The target is the POTRA domain of cell division protein FtsQ from Caulobacter vibrioides.

Target sequence: FRLKTVHIRGASATAQADILKASGLYLDQPTLGMDLADVRDRVQGVGWVKDAKVVRMLPDTVLIAVEER

Starting antibody Fv (heavy chain H: and light chain L:, each numbered sequentially; unprefixed residues are the target's): VH: QVQLVESGAEVKKPGSSVKVSCKASGGANVIYANSWVRQAPGRGLEWMGRFNDQHDEANYAQNFPGRVTITADKSTSTVYMELRSLTSDDTAVYYCARRTLSSPGIVWGQGTMVTVSS VL: AIRMTQSPSTLSASVGDRVTITCRASQTIDDDLAWYQQKPGKAPKLLIYDTFLLASGVPSRFSGSGSGTEFTLTISSLQPDDFATYYCQQSHSVPYETFGQGTRLEIK

Co-folded model of the target and the binder:
Amino acid sequence: FRLKTVHIRGASATAQADILKASGLYLDQPTLGMDLADVRDRVQGVGWVKDAKVVRMLPDTVLIAVEER
Amino acid sequence: QVQLVESGAEVKKPGSSVKVSCKASGGANVIYANSWVRQAPGRGLEWMGRFNDQHDEANYAQNFPGRVTITADKSTSTVYMELRSLTSDDTAVYYCARRTLSSPGIVWGQGTMVTVSS
Amino acid sequence: AIRMTQSPSTLSASVGDRVTITCRASQTIDDDLAWYQQKPGKAPKLLIYDTFLLASGVPSRFSGSGSGTEFTLTISSLQPDDFATYYCQQSHSVPYETFGQGTRLEIK
């Protein structure tokens, strides 16, 4: 299983790029060994992000839901 | 909703080089991989190489030894493929194809016809 | 490099037929196989990824199966729009993406 798509909820289309870059996720990344807590911590490091939740949707998708400050 | 637009058709002489551009527009174009695939008239698809945006890395098919260079201008979401030392066997349509994490699937450019003749 | 071999090279069929195209890898590629459809003068269109997952907007008459080294694309009831050339592609050996030589599906 390899990462194909990241869905982001709770942010505008232009702000989603910053979240994606911060996440450290990359194309074709193995999904079964993914450290979701690290992904969440990276996303929560973005200054305007108050809180983040990260869900793995096998085989190929990650959902990131953010709450803005 | 990423769209890929390739540069226009080219006619080249043997021994010269060609550089094809592939510019992305529409949607977010971050964290992507951009492949180059060619197709000679009446022939199958031939993978040439791939650029990875996250790692700033290009990798090439073995059947183009030292002849292909893939580069990128991240500020414009444009990827380039340069093929050197052209022969008539390089006459083909050159496609770019891109996958991004921001949207599912793969997007193809319209193809760039490169004709190598004297 | 992983070699991908398709069979048959050309297949003749009629509207309504069930059609199967085979792709064989020179070594195991797990489920890292895609199927593409291409019509003359157009870019390839992704049909199936990860062996059996339908791409967005692809009709359900298309299905994929297999694993390891042997893979099949099946069209359950052939439509006029399905006459095209089909390619398999492996992406197991990232970043390398090798295509099969293609299968031309034509009207009987």

Every structure and effect described here is a computed prediction, not a measurement.

## Candidate 1: Leucine to phenylalanine

Problem: In CDR-H3, H:L101 nestles among target L3, K4, V6, L20, L25, Y26 and L27, and shares a backbone hydrogen bond with V6. Could H:L101F cost the binder some of its predicted grip?

Solution: Yes, the modelled grip loosens sharply, and no reliable pose emerges. A rigid aromatic ring probably does not fit this enclosed, largely hydrophobic site. The starting design remains the incumbent.

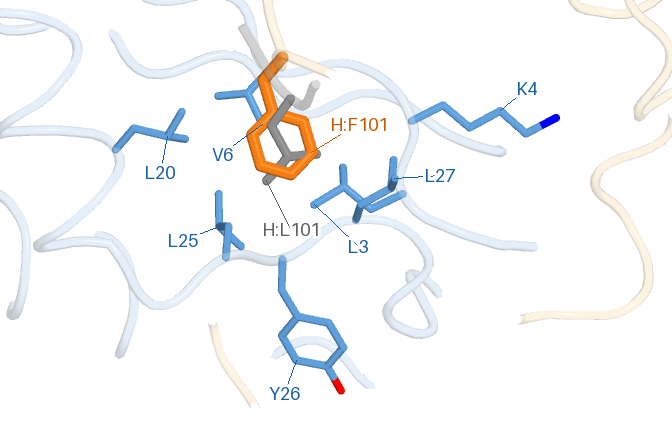
H:L101F beside target V6, L20 and L25–L27, with the old side chain gray, the new one orange and target residues blue. Only one of the repeated predictions is pictured each time, with dashes for its possible hydrogen bonds; the description keeps to bonds found in a majority of the models.

## Candidate 2: Two CDR-H3 positions

Problem: H:R99 lies against target L27 and forms a salt bridge with D28, while H:S102 grazes V6 and L20. Should H:R99K with H:S102H be considered a predicted gain-of-binding variant?

Solution: No, it is predicted to lose binding and is dropped. Its pose is too uncertain to interpret. Lysine offers fewer hydrogen bonds than arginine, and histidine is bulkier than serine, so either could contribute.

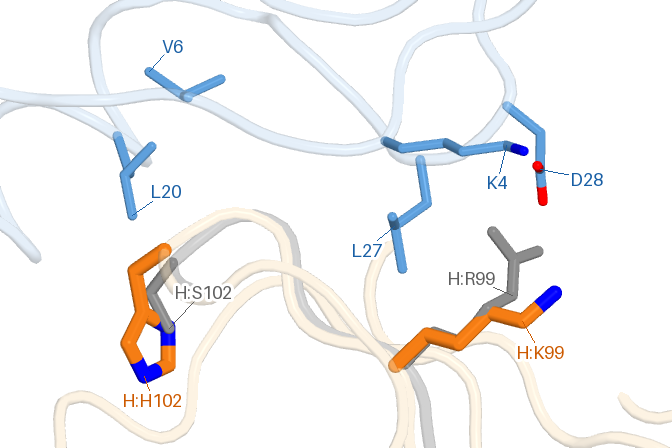
H:R99K and H:S102H with target V6, L20, L27 and D28.

## Candidate 3: Near the target helix

Problem: H:V30 in CDR-H1 rests on target A17, L20 and K21, and H:S102 only brushes V6 and L20. What's the predicted binding outcome of H:V30D with H:S102T?

Solution: An improvement, making this the new incumbent. H:D30 hardly reaches L20, but H:T102 now packs against it. H:A33 picks up L27, while H:L101 lets go of K4 and H:P104 of T5. Threonine's extra methyl may suit the hydrophobic L20, though neither mutation is tested alone.

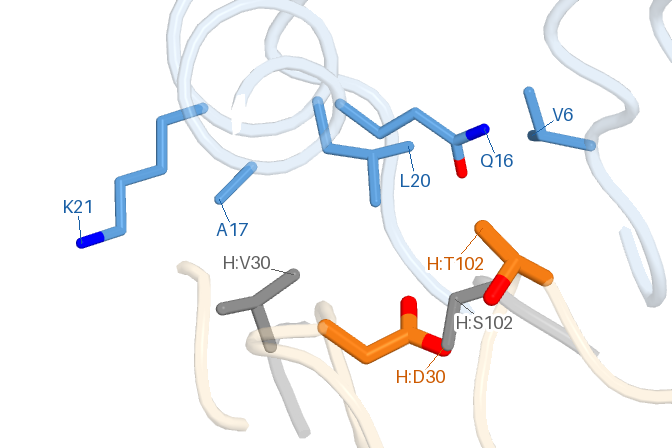
H:V30D and H:S102T with target V6, A17, L20 and K21.

## Candidate 4: Two CDR-H2 positions

Problem: H:R50 forms a salt bridge with target D28, and H:N52 skims Y26 and L27. Does H:R50P with H:N52S weaken predicted binding?

Solution: Yes, severely. The model finds no dependable pose, and the pair is discarded. Proline cannot pair with D28 and may distort the antibody's strand, but the serine's share is unknown.

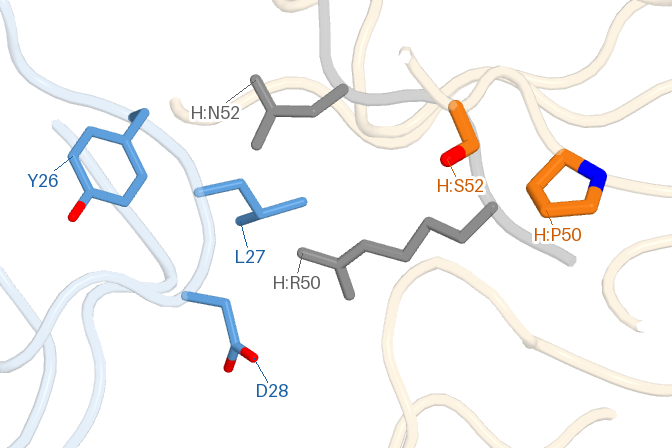
H:R50P and H:N52S with target Y26, L27 and D28.

## Candidate 5: Isoleucine to valine

Problem: H:I31 in CDR-H1 leans on target L20 and K21. Could H:I31V cost the binder some of its modelled grip?

Solution: No, the predicted grip tightens, and this becomes the incumbent. Valine keeps both contacts, and H:D53 gains a salt bridge with K21. Trimming one carbon plausibly lets the neighbouring loops settle better against the helix.

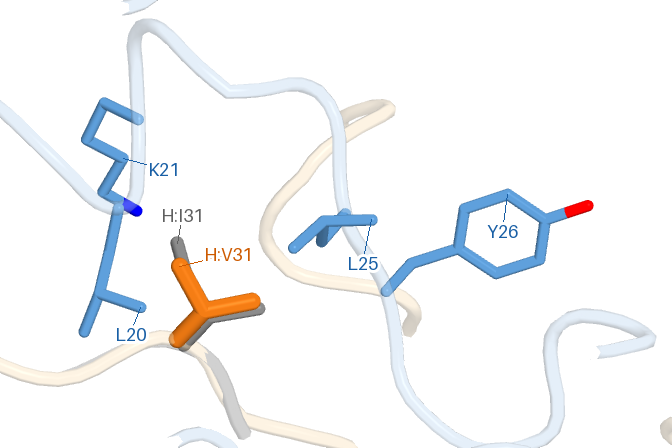
H:I31V with target L20, K21, L25 and Y26.

## Candidate 6: A CDR-H3 proline

Problem: In the incumbent, H:P104 has no lasting contact with the target. Should H:P104E be considered a gain-of-binding variant in the model?

Solution: No, it loses predicted binding and is set aside. Glutamate finds no steady partner either, and H:N29 slips off target A17. The contacts explain little; proline may help hold the loop's shape.

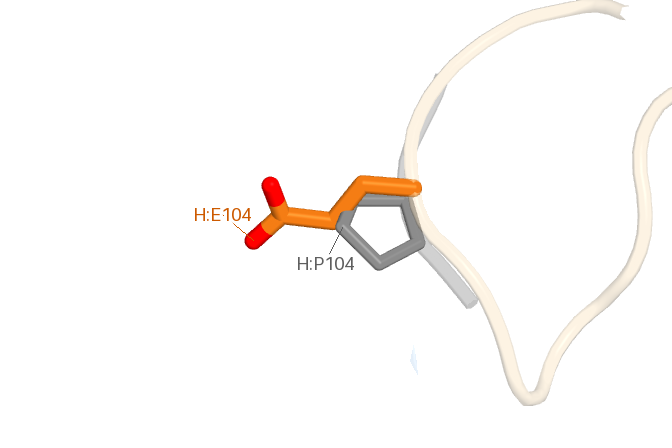
H:P104E, with no target residue close enough to draw.

## Candidate 7: Valine to threonine

Problem: L:V94 in CDR-L3 sits against target R2 and D28. What's the expected binding outcome of L:V94T?

Solution: No meaningful shift is predicted, so the incumbent stays. Threonine keeps D28 but loses R2. Elsewhere, H:N29 gains contact with A13 and T14 and a backbone hydrogen bond to Q16. Threonine's valine-like shape probably makes it an adequate substitute.

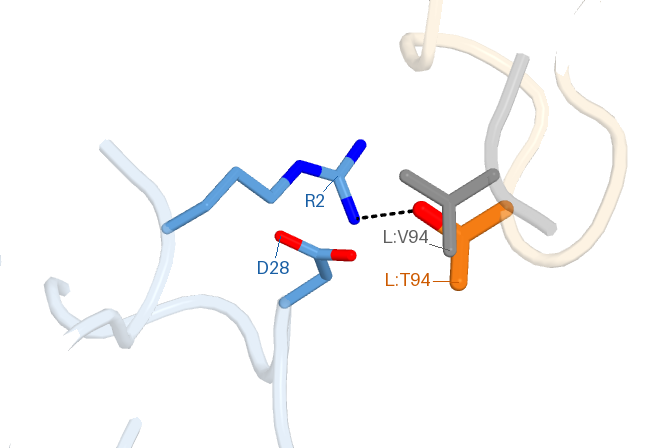
L:V94T with target R2 and D28.

## Candidate 8: Two acids in CDR-H3

Problem: Neither H:P104 nor H:G105 consistently touches the target. Does H:P104E with H:G105D weaken modelled binding?

Solution: Yes, greatly, and the pair is rejected. H:E104 hydrogen-bonds to target T5 and H:R99 engages K4, but H:R50 loses its hydrogen bond to the L27 backbone and H:N29 leaves A17. H:D105 finds no steady partner. The drop exceeds that of H:P104E alone, suggesting that the loop needs glycine's flexibility or dislikes a second acid.

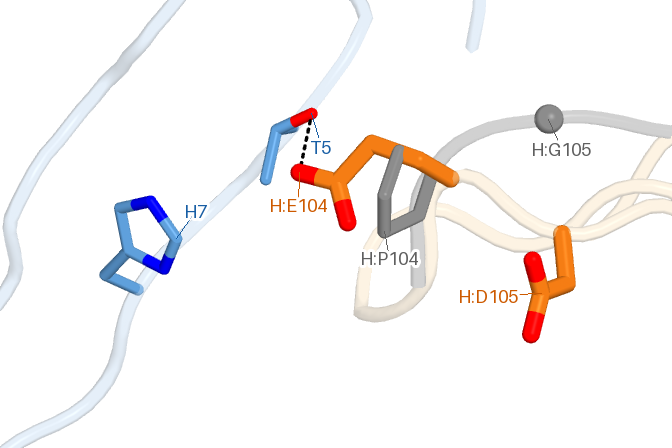
H:P104E and H:G105D with target T5 and H7.

## Candidate 9: The tip of CDR-H2

Problem: H:Q54 hydrogen-bonds to the backbone of target L20 and L25 and touches K21, G24 and Y26. H:H55 also rests on Y26. Could H:Q54Y with H:H55V cost the binder some predicted grip?

Solution: Yes, the computed grip loosens drastically, and the incumbent stays. H:Y54 retains only Y26, and H:V55 has no steady contact. H:V31 trades K21 for Y26, and new contacts with K4 do not compensate. Tyrosine likely cannot reproduce the backbone bonds of glutamine's amide, although both mutations may contribute.

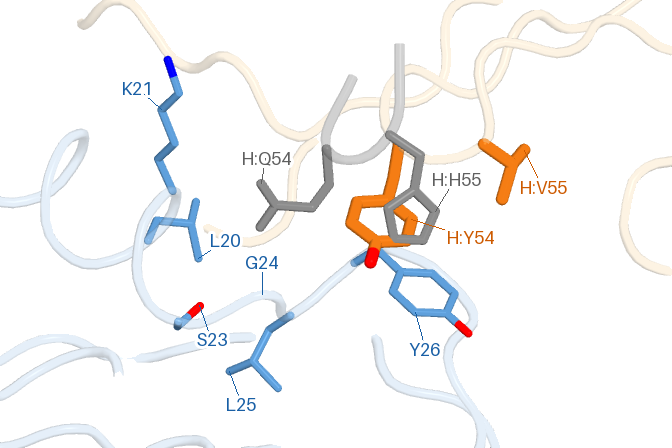
H:Q54Y and H:H55V with target L20, K21 and G24–Y26.

## Candidate 10: Around target D28

Problem: H:R99 contacts target L27 and pairs with D28, while L:V94 touches R2 and D28. Should H:R99K with L:V94D be considered a predicted gain-of-binding variant?

Solution: No, it is expected to lose binding and is not kept. H:K99 preserves arginine's contacts but sits near the like-charged K4, and L:D50 loses its salt bridge to that residue. L:D94 only grazes the target, placing an acid near D28. Repulsion at either site could be responsible.

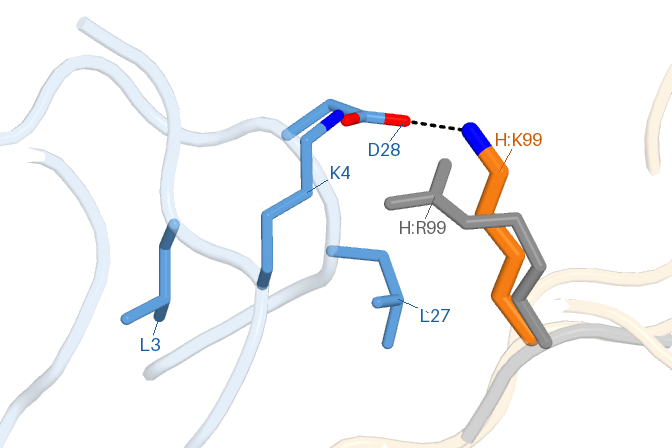
H:R99K with target L3, K4, L27 and D28.

## Candidate 11: Facing target Y26–D28

Problem: H:H55 lies on target Y26, and H:R99 holds L27 and D28. What's the modelled binding outcome of H:H55P with H:R99K?

Solution: A predicted reduction, leaving the incumbent in place. Both new residues keep those contacts, but H:K99 again approaches K4. H:Q54 loses its bond to the L20 backbone and its contact with G24, and H:A33 leaves L27. Proline may displace the neighbouring glutamine, though lysine could also be costly.

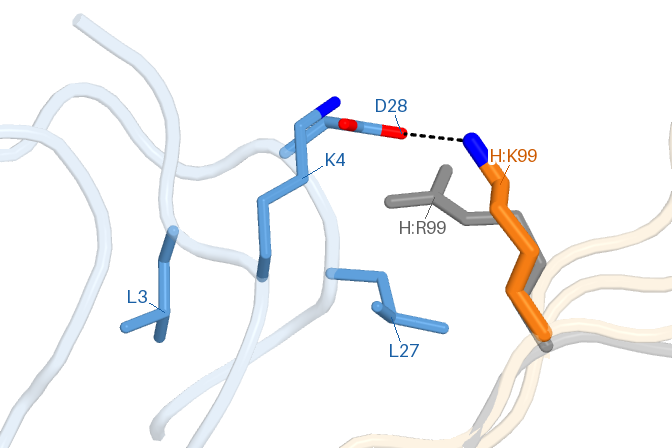
H:R99K beside target L3, K4, L27 and D28.

## Candidate 12: Asparagine to threonine

Problem: H:N29 in CDR-H1 touches target A17. Does H:N29T weaken predicted binding?

Solution: No, modelled binding looks unaffected, and the incumbent is retained. Threonine touches A17 too, so this peripheral spot seems to accept either small polar side chain.

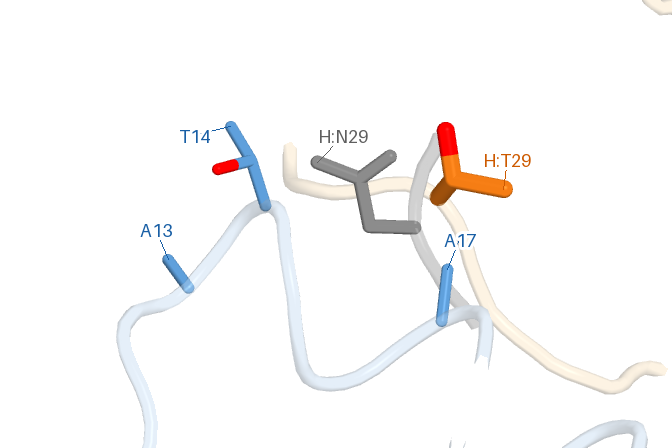
H:N29T with target A13, T14 and A17.

## Candidate 13: Two aspartates

Problem: H:D30 brushes target L20 and K21. L:D50 in CDR-L2 forms a salt bridge with K4 but lies near the like-charged D60. Could H:D30E with L:D50Y cost the binder some computed grip?

Solution: Yes, the predicted grip loosens greatly, and both are dropped. H:E30 only skims K21, while L:Y50 rests on F1 and P59. Losing the K4 salt bridge is a plausible cause, but the two effects cannot be separated.

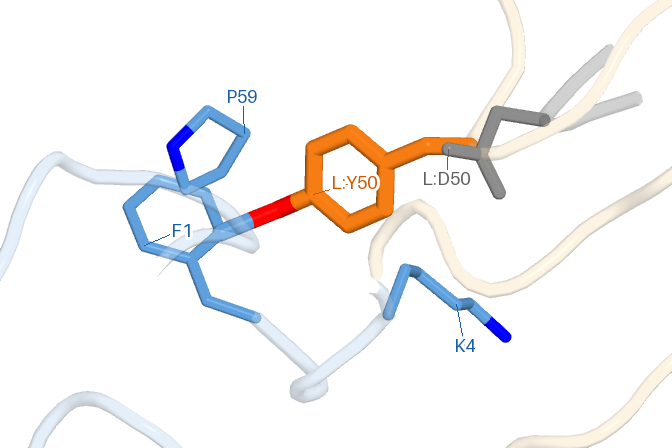
L:D50Y with target F1, K4 and P59.

## Candidate 14: Serine to threonine

Problem: L:S91 in CDR-L3 just reaches target R2. Should L:S91T be considered a gain-of-binding variant in the model?

Solution: No, the predicted effect is neutral, so it is not adopted. L:T91 makes a backbone hydrogen bond to R2, showing that a new contact need not improve a design.

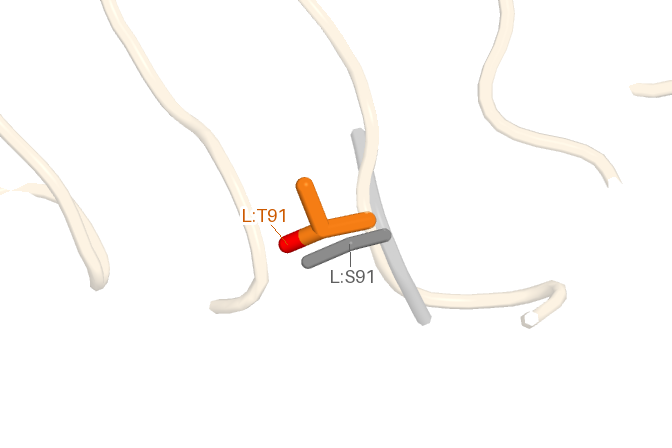
L:S91T, with no target residue close enough to draw.

## Candidate 15: Aspartate to isoleucine

Problem: L:D50 pairs with target K4 while sitting close to D60. What's the predicted binding outcome of L:D50I?

Solution: A reduction, so the incumbent stands. Isoleucine packs against K4 and D60, L:S91 hydrogen-bonds to K4 and L:D31 touches F1. However, the K4 salt bridge disappears, as does the one between L:D32 and R2. Those attractions appear to outweigh any repulsion from D60, consistent with candidate 13.

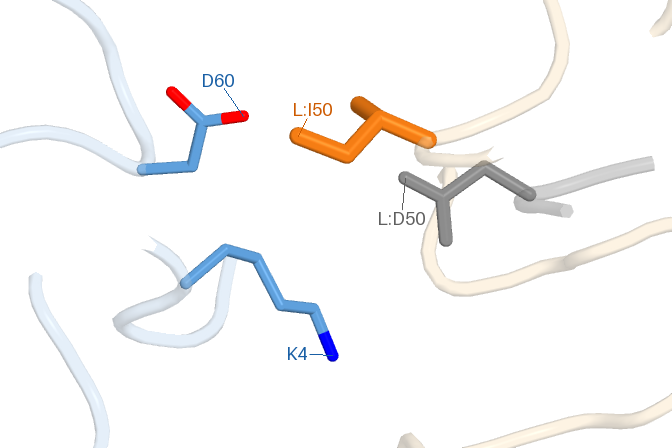
L:D50I with target K4 and D60.

## Candidate 16: Neighbours in CDR-H1

Problem: H:V31 rests on target L20 and K21, and H:Y32 grazes L27. Does H:V31I with H:Y32P weaken predicted binding?

Solution: Yes, by a wide margin, and it is rejected. Neither residue holds a steady contact. H:A33 and H:R50 lose L27 and H:D53 loses K21, despite new contacts with K4. Candidate 5 already favors valine over isoleucine, and the larger drop here suggests that proline also distorts the loop.

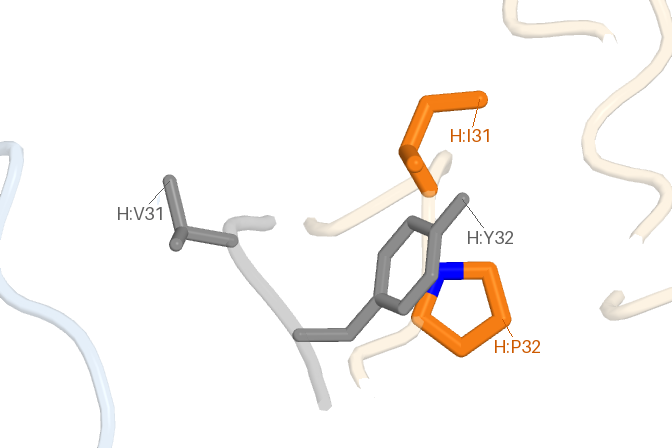
H:V31I and H:Y32P, with the old binder laid onto the new pose and no target residue close enough to draw.

## What the predictions favor

The best design is candidate 5, carrying H:V30D, H:I31V and H:S102T. Its predicted binding is far better than the starting design's, with moderate confidence in the interface.

Final sequence: VH: QVQLVESGAEVKKPGSSVKVSCKASGGANDVYANSWVRQAPGRGLEWMGRFNDQHDEANYAQNFPGRVTITADKSTSTVYMELRSLTSDDTAVYYCARRTLTSPGIVWGQGTMVTVSS VL: AIRMTQSPSTLSASVGDRVTITCRASQTIDDDLAWYQQKPGKAPKLLIYDTFLLASGVPSRFSGSGSGTEFTLTISSLQPDDFATYYCQQSHSVPYETFGQGTRLEIK

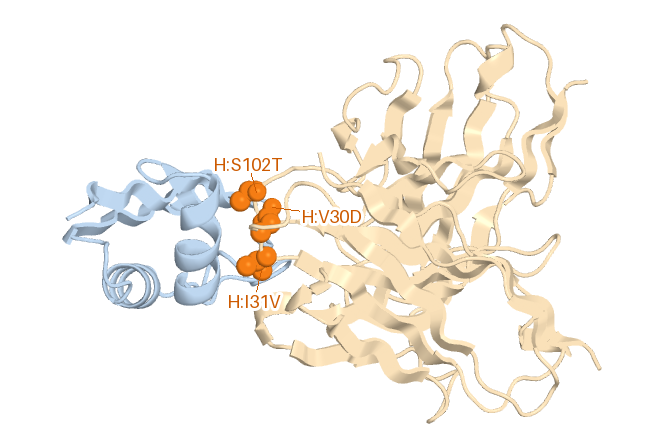
The final complex, with the target pale blue, the binder pale orange and side chains that differ from the start as orange spheres.

The predictions favor a leucine at H:101, fitted among target L3, V6 and L25–L27, with valine at H:31 against L20 and K21. Aspartate at H:30 and threonine at H:102 help as a pair. Glutamine at H:54 supplies hydrogen bonds to the target backbone, while H:H55 rests on Y26.

Around that core, the model favors complementary charges: H:R50 and H:R99 for target D28, H:D53 for K21, L:D50 for K4 and L:D32 for R2. Lysine at H:99 accompanies a predicted loss each time, though it is never tried alone. Threonine is tolerated at H:29, L:91 and L:94 without clear benefit.

The predictions argue against phenylalanine at H:101, a hydrophobic replacement for L:D50 and acids at H:104 and H:105. Prolines at H:32, H:50 and H:55 also look risky, although each comes paired with another mutation.